The target was an RNase III domain-containing protein from Euryarchaeota, possibly represented here by a single domain.

Target sequence: MSLEKFGDSFINFVYSLAKSQILGEYDGVKVPNSCLAEALTLSKIESPRRSDKHKKGDFVEKIVAKSWIDGKITEEECVDIIKSAIMKYDLKERNEERKAIIEGFKDLLNEIKKRC

Its binding site combined a hydrophobic helical surface, an acidic edge and a loop with exposed backbone groups. The starting minibinder covered this site with its first two helices.

Starting binder: SEEEARMLLMEILILFNEFFQSQQLSLREATGFADRFVRIQKYFLRVQAEGGDPKKLEEIIAQLKALIKDIKEAAEEGLRRQEAEAANN

The two are predicted to dock like this:
């Protein structure tokens, strides 16, 4: 099992569960790599210099996965952080959801940084 | 072992995502399985912090394997339901 495959699954699960719990209805979402890249740029974590958005998004997946594996953060905590950030947005509106995703993962990355 | 427990926890999260994305689990099912997962993981983290008692780790592994089995069975039933609905159109 590769870290990248796990990280992608973890990110999508955490976000999808958070969104579905807020809406009270089923919604499976694949988090865009570009949103993860933007969240990293806005976070307190130093991003890789001269890396494209794809590499930045993959870096986020690895950070989050590694933090979970190391026991620094639980999936429940990730869901709670994401929910707190996204609940103020209209998650059925595409541009609102994009902003919500970016803010949610920015907050998650900042919490992970704080716990390092 | 701790490593086996961690691998099973990772497998469950991958299955959750896979079956949640494919709509093979209802929201009620996904929430219930997620609650079971959280309880087992919290116990695992506590056992790790206390030094990793092998007997408690075996108990955790058994619970994780049972959860995997239950998730897969629910997902299979969900897939049959979807296929039945498609065939009736």
């Amino acid at each position: 099992m590769s870290l990248e495959k796990f990280g992608d699954s973890f990110i999508n699960f955490v976000y999808s569960l958070a969104k579905s719990q807020i809406l009270g209805e089923y919604d499976g979402v694949k988090v865009p790599n570009s949103c993860l890249a933007e969240a990293l740029t806005l976070s307190k974590i130093e991003s890789p210099r001269r890396s494209d958005k794809h590499k930045k998004g993959d870096f986020v997946e690895k950070i989050v996965a590694k933090s979970w594996i190391d026991g620094k953060i639980t999936e429940e905590e990730c869901v709670d952080i994401i929910k707190s950030a996204i609940m103020k947005y209209d998650l059925k509106e595409r541009n609102e959801e994009r902003k919500a995703i970016i803010e949610g993962f920015k907050d998650l990355l900042n919490e992970i940084k704080k716990r390092c | 072992s701790e490593e086996e427990a961690r691998m099973l926890l990772m497998e469950i999260l991958i299955l959750f995502n896979e079956f949640f994305q494919s709509q093979q689990l209802s929201l009620r099912e996904a929430t219930g399985f997620a609650d079971r997962f959280v309880r087992i993981q919290k116990y695992f983290l506590r056992v790790q912090a206390e030094g990793g008692d092998p007997k408690k780790l075996e108990e955790i592994i058994a619970q994780l394997k049972a959860l995997i089995k239950d998730i897969k069975e629910a997902a299979e039933e969900g897939l049959r339901r979807q296929e039945a609905e498609a065939a009736n159109n």

From binder helix 1, L9, M10, L13, I14 and F16 met a patch that included the target's F6, F10, F13 and W68. The end of that helix reached the loop around target Y26, while helix 2 passed target E75 and E76. Every structure and outcome described here was computed, and nothing was measured. Each round edited the running best, initially the starting binder, and only gains were carried forward.

## Round 1: N17V and Q21W

Making N17V and Q21W together in helix 1 was predicted to be very harmful. Binder N17 had rested against target S9, and binder Q21 had hydrogen-bonded to target S16 and the backbone of V29. The variant could not be placed reliably on the target, so its contacts were unknown. Neither valine nor tryptophan can reproduce an amide's hydrogen bonding, a plausible cause, but the edits could not be judged separately.

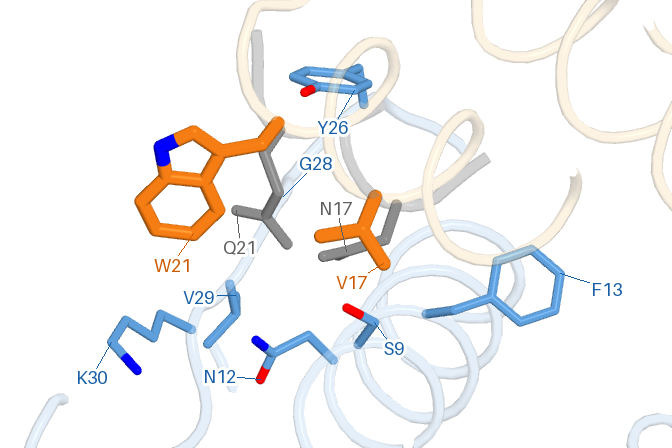
Q21W and N17V near target S9, G28 and V29, with old side chains gray, new ones orange and target residues blue. In every panel, a dashed line is a polar contact in that particular model; the discussion ignores those that don't recur across predictions.

## Round 2: Q23I

Q23I, in the loop after helix 1, was computed to be unfavorable. Isoleucine still touched target Y26 but lacked the hydrogen bond that the glutamine's backbone had made to it. A side chain branched close to the backbone restricts local geometry, which may explain how it disturbed a main-chain bond.

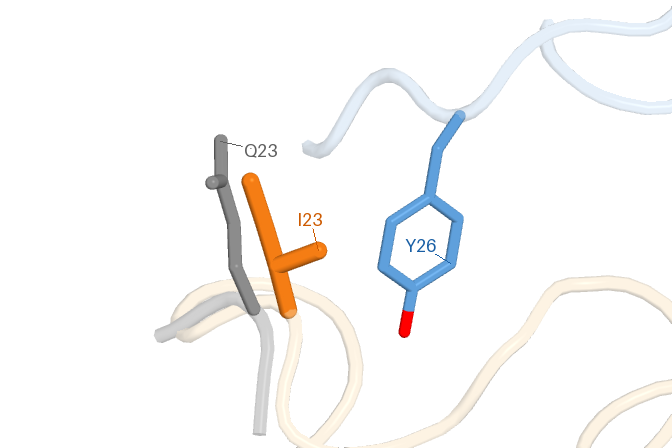
Q23I beside target Y26.

## Round 3: Q41H

In helix 2, Q41H gave a large predicted gain and became the running best. Like glutamine, histidine lay against target W68 and hydrogen-bonded to E75, but it also packed against that glutamate. Elsewhere, binder M10 reached target I69 and binder V38 reached E75, while binder F19 lost its backbone bond to target Y26. A compact polar ring probably suited a spot bordered by both an aromatic and an acid.

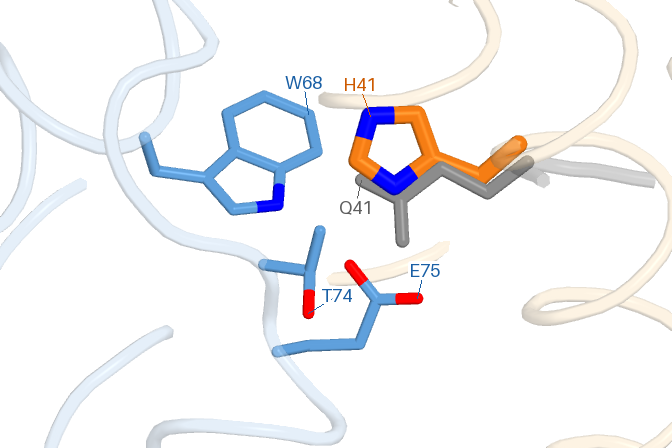
Q41H with target W68, T74 and E75.

## Round 4: F20Y

Adding a hydroxyl near the end of helix 1 through F20Y brought a predicted loss. Tyrosine hydrogen-bonded to target S20 and touched G28, but gave up the phenylalanine's contact with target L17. Binder L27 also parted from S20. The new bond apparently did not repay the lost packing in this setting.

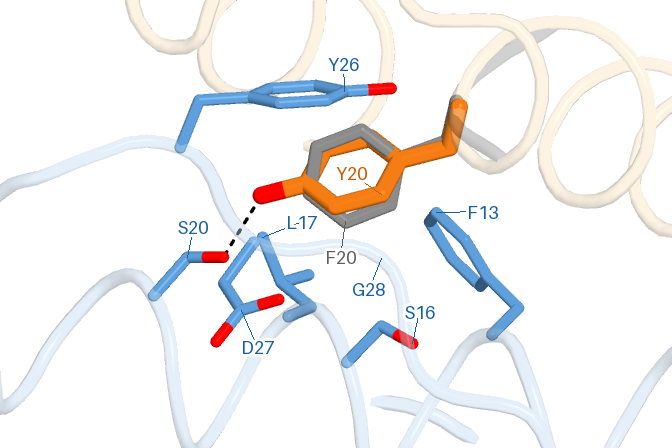
F20Y among target S16, L17, S20, Y26 and G28.

## Round 5: I14S and H41N

The pair I14S and H41N was computed to be strongly unfavorable. In helix 1, serine only grazed target M1 and F6, where isoleucine had fitted closely. In helix 2, asparagine kept the hydrogen bond to target E75 without the histidine's packing against W68 and E75. Both edits thinned the interface, so either could have driven the loss.

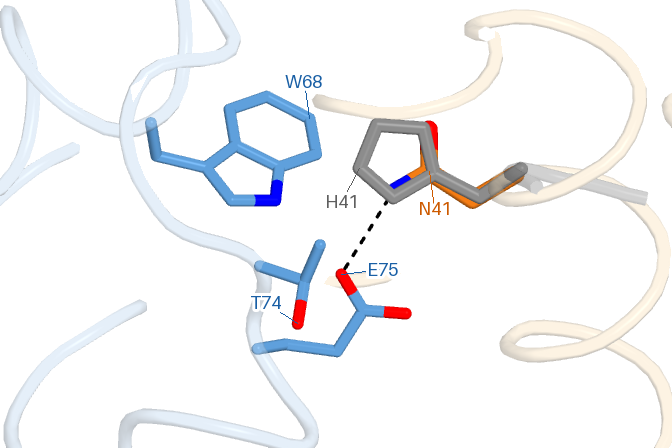
H41N with target W68, T74 and E75.

## Round 6: F19W

F19W in helix 1 was predicted to be harmful. Phenylalanine had only brushed target Y26, whereas the tryptophan residue bonded to it through its backbone, and binder F20 gained contact with target F13 and S20. These added contacts did not explain the result.

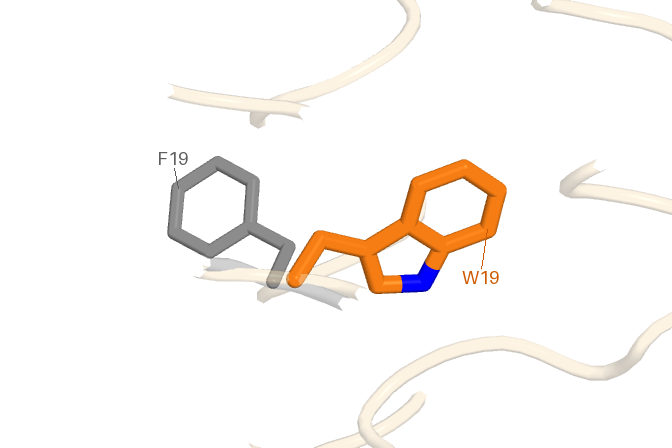
F19W, with no target residue near enough to be drawn.

## Round 7: A66D

A66D was predicted to be harmless but offered no advantage, so the running best kept alanine. Neither residue made lasting contact with the target from this position in helix 3, which probably explained the tolerance for a new charge.

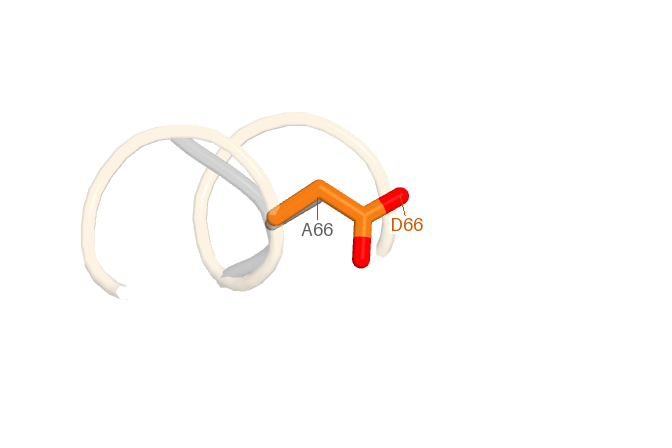
A66D, with no target residue within drawing range.

## Round 8: M10I

A predicted loss followed from M10I in helix 1. Methionine had stretched across target M1, F6, W68 and I69, while isoleucine retained only F6 and W68. Both side chains are hydrophobic, so the difference likely lay in methionine's reach and flexibility.

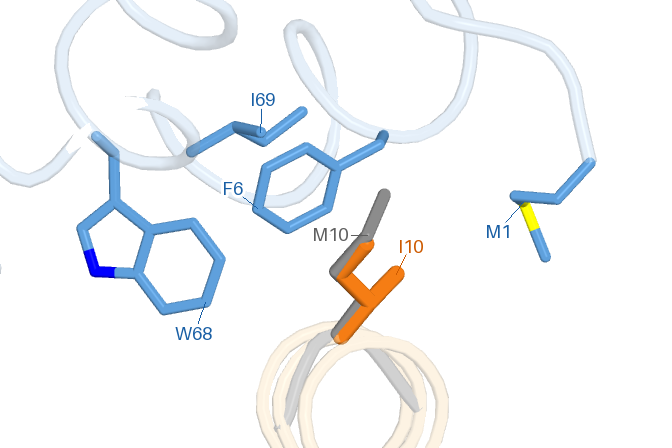
M10I among target M1, F6, W68 and I69.

## Round 9: M10V

M10V, at the same position, was computed to be highly unfavorable. Valine touched target M1, F6 and W68 but missed I69. The contacts alone did not show why it cost more than isoleucine, though a still smaller branched side chain would presumably fill the space less well.

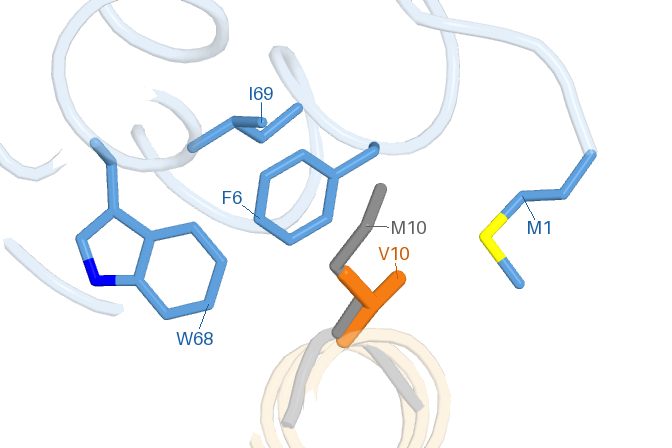
M10V among target M1, F6, W68 and I69.

## Round 10: L27T

Early in helix 2, L27T was predicted to be harmful. Leucine had covered target S20, G24 and E25, whereas threonine hydrogen-bonded to the backbone of target Y26. Binder F20 and Q21 both lost their interactions with target S16, and binder Q23 lost its backbone bond to Y26. Leucine's bulk may have helped seat this whole end of the binder.

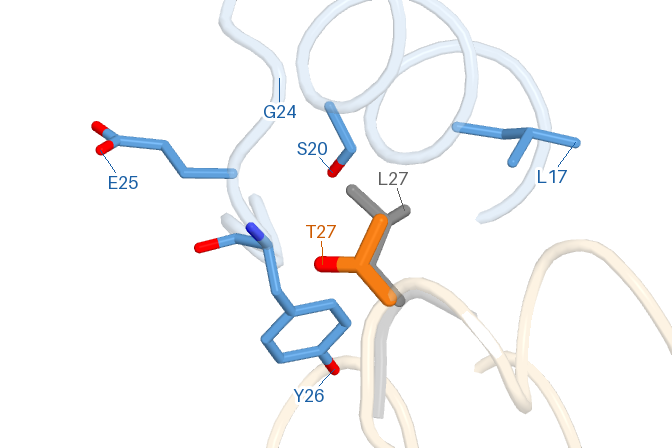
L27T near target S20, G24, E25 and Y26.

## Round 11: F20L and Q23L

Together, F20L and Q23L produced a predicted loss. Binder L20 stayed on target Y26 but no longer reached S16 or L17. Binder L23 also touched Y26, without the glutamine's backbone bond, and binder Q21 lost its bond to target S16. The missing ring, the altered loop or both may have been responsible.

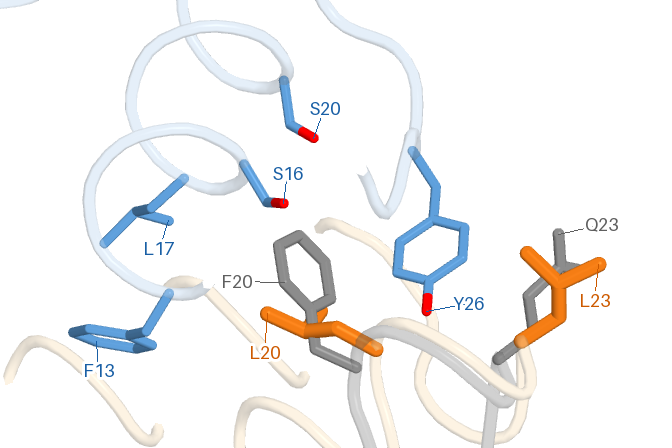
F20L and Q23L near target S16, L17 and Y26.

## Round 12: M10I and T31F

Combining M10I with T31F led to a large predicted loss. Isoleucine again lost target M1 and I69. In helix 2, phenylalanine pressed against target L17, S20 and Q21, a surface threonine had scarcely reached, while binder L27 exchanged target S20 for Y26. The loss exceeded that of M10I alone, suggesting that the ring crowded its neighbors in this combination.

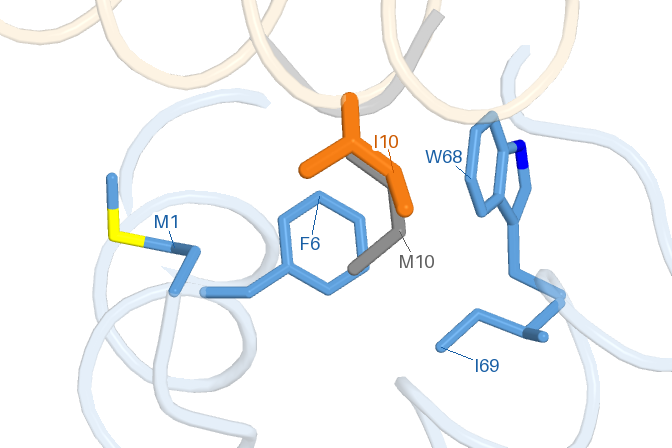
M10I with target M1, F6, W68 and I69.

## Round 13: M10A and L13F

M10A with L13F was predicted to be severely harmful. These helix 1 neighbors had shared target F6 and W68, with binder L13 also touching target F10 and F13. No dependable bound arrangement emerged for the variant. Alanine may have left a hollow, and phenylalanine may have overfilled the adjacent space, but neither effect was isolated.

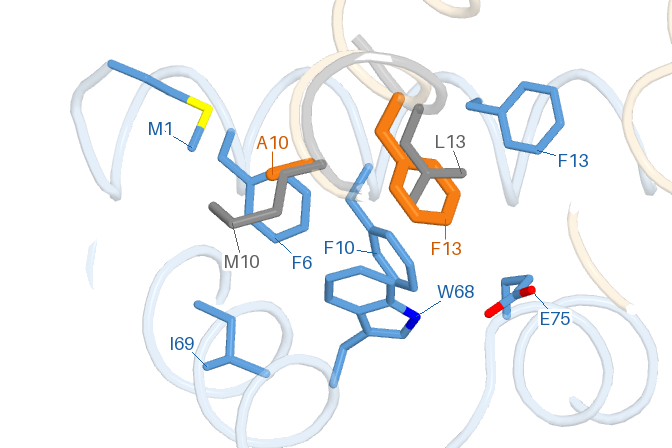
L13F and M10A near target F6, F10, F13 and W68.

## Round 14: V38S

V38S in helix 2 was computed to be favorable and joined H41 in the running best. Valine had leaned on target E75 and E76, and serine instead hydrogen-bonded to E75. Binder T31 also gained a bond to target Q21, although binder H41 lost its packing against E75. A small hydroxyl probably suited this acidic edge better than methyl groups did.

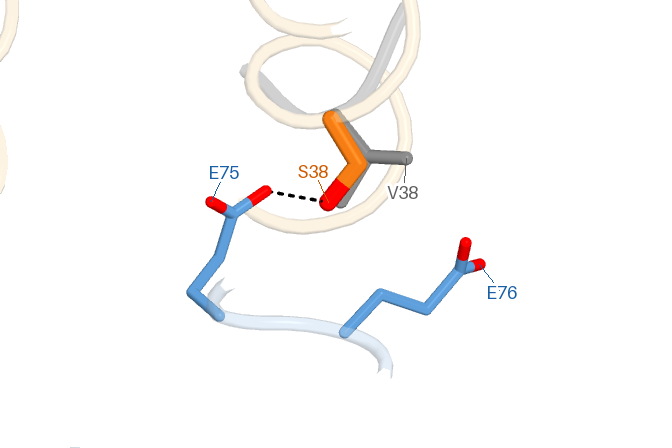
V38S beside target E75 and E76.

## Round 15: H41W

Enlarging the ring through H41W caused a steep predicted loss. Histidine had nestled against target W68 and T74 while bonding to E75, but the tryptophan variant had no trustworthy placement. Given the earlier glutamine and asparagine variants, the position seemed to reward a ring only if it was compact.

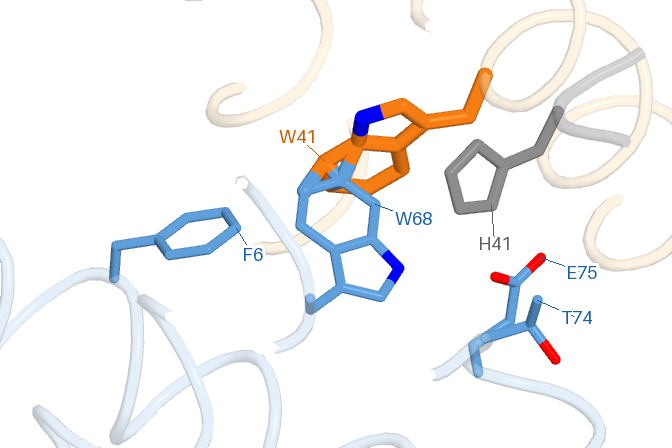
H41W near target F6, W68, T74 and E75.

## Round 16: F16L and F20Y

The helix 1 edits F16L and F20Y were predicted to be helpful together, and both were carried forward. Leucine preserved the contact with target F13. Tyrosine kept the phenylalanine's contacts, added F13 and hydrogen-bonded to target S20. Target F13 also gained binder A34 as a neighbor and lost binder L13, while binder H41 regained its packing against target E75.

F20Y alone had been unfavorable in round 4. The smaller leucine may have allowed repacking that accommodated tyrosine, but F16L was never tried alone and the binder now carried S38, so neither edit could take the credit.

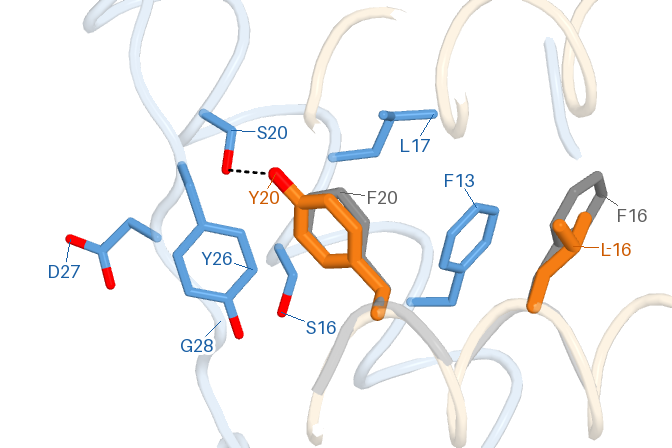
F20Y and F16L near target F13, S16, S20 and Y26.

## Round 17: L13Y and Y20R

L13Y plus Y20R was computed to be very unfavorable. Binder L13 had sat among target F6, F10 and W68, and binder Y20 had bridged the target's helix and loop. The variant's position was too uncertain to assign contacts. A bulky phenol in the hydrophobic patch and a charged chain in place of a packed ring were both plausible causes.

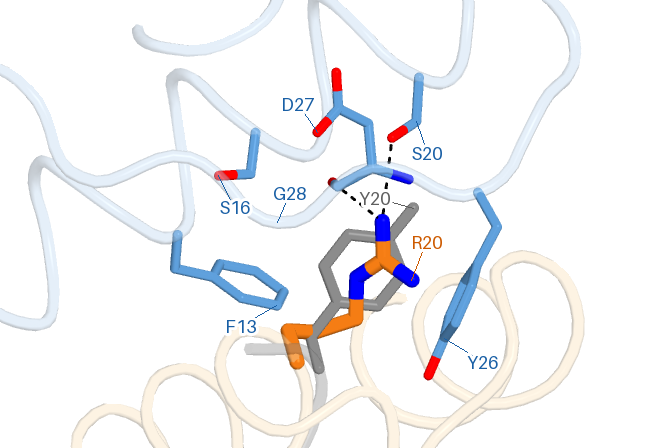
Y20R near target F13, S16, S20 and Y26.

## The overall best

The best design came from round 16. It carried F16L, F20Y, V38S and Q41H, together a large predicted gain over the start.

Final binder: SEEEARMLLMEILILLNEFYQSQQLSLREATGFADRFSRIHKYFLRVQAEGGDPKKLEEIIAQLKALIKDIKEAAEEGLRRQEAEAANN

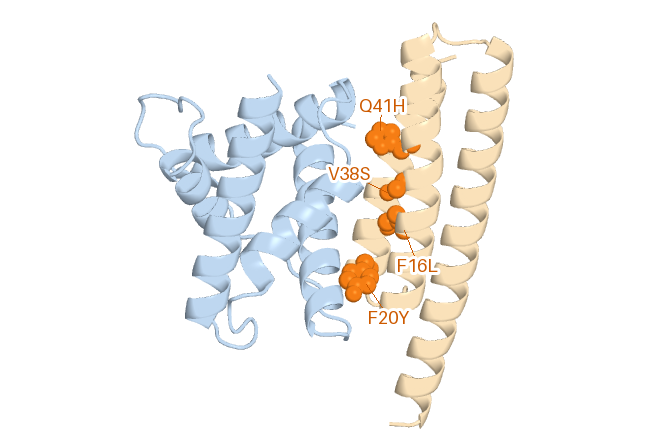
The final complex, with the target pale blue, the binder pale orange and side chains that differ from the start as orange spheres.

On the target's hydrophobic patch around F6 and W68, the predictions favored a long, flexible methionine at binder position 10 over shorter branched residues. The binder's aliphatic L13 and I14 lay alongside it, though they were changed only in paired edits. At the acidic edge, the preference was for compact hydrogen-bond donors to target E75, namely binder H41 and S38, with the unedited binder K42 forming a salt bridge to target E76.

Toward the target's Y26 loop, the favored binder had an aromatic ring at position 20, with tyrosine preferred in the company of L16 and S38. It also kept leucine at 27 and amides at 17, 21 and 23, of which only Q23 was tested alone. The predictions argued against shortening the hydrophobic anchors, placing tryptophan at 19 or 41, or giving up broad packing merely to add a hydrogen bond.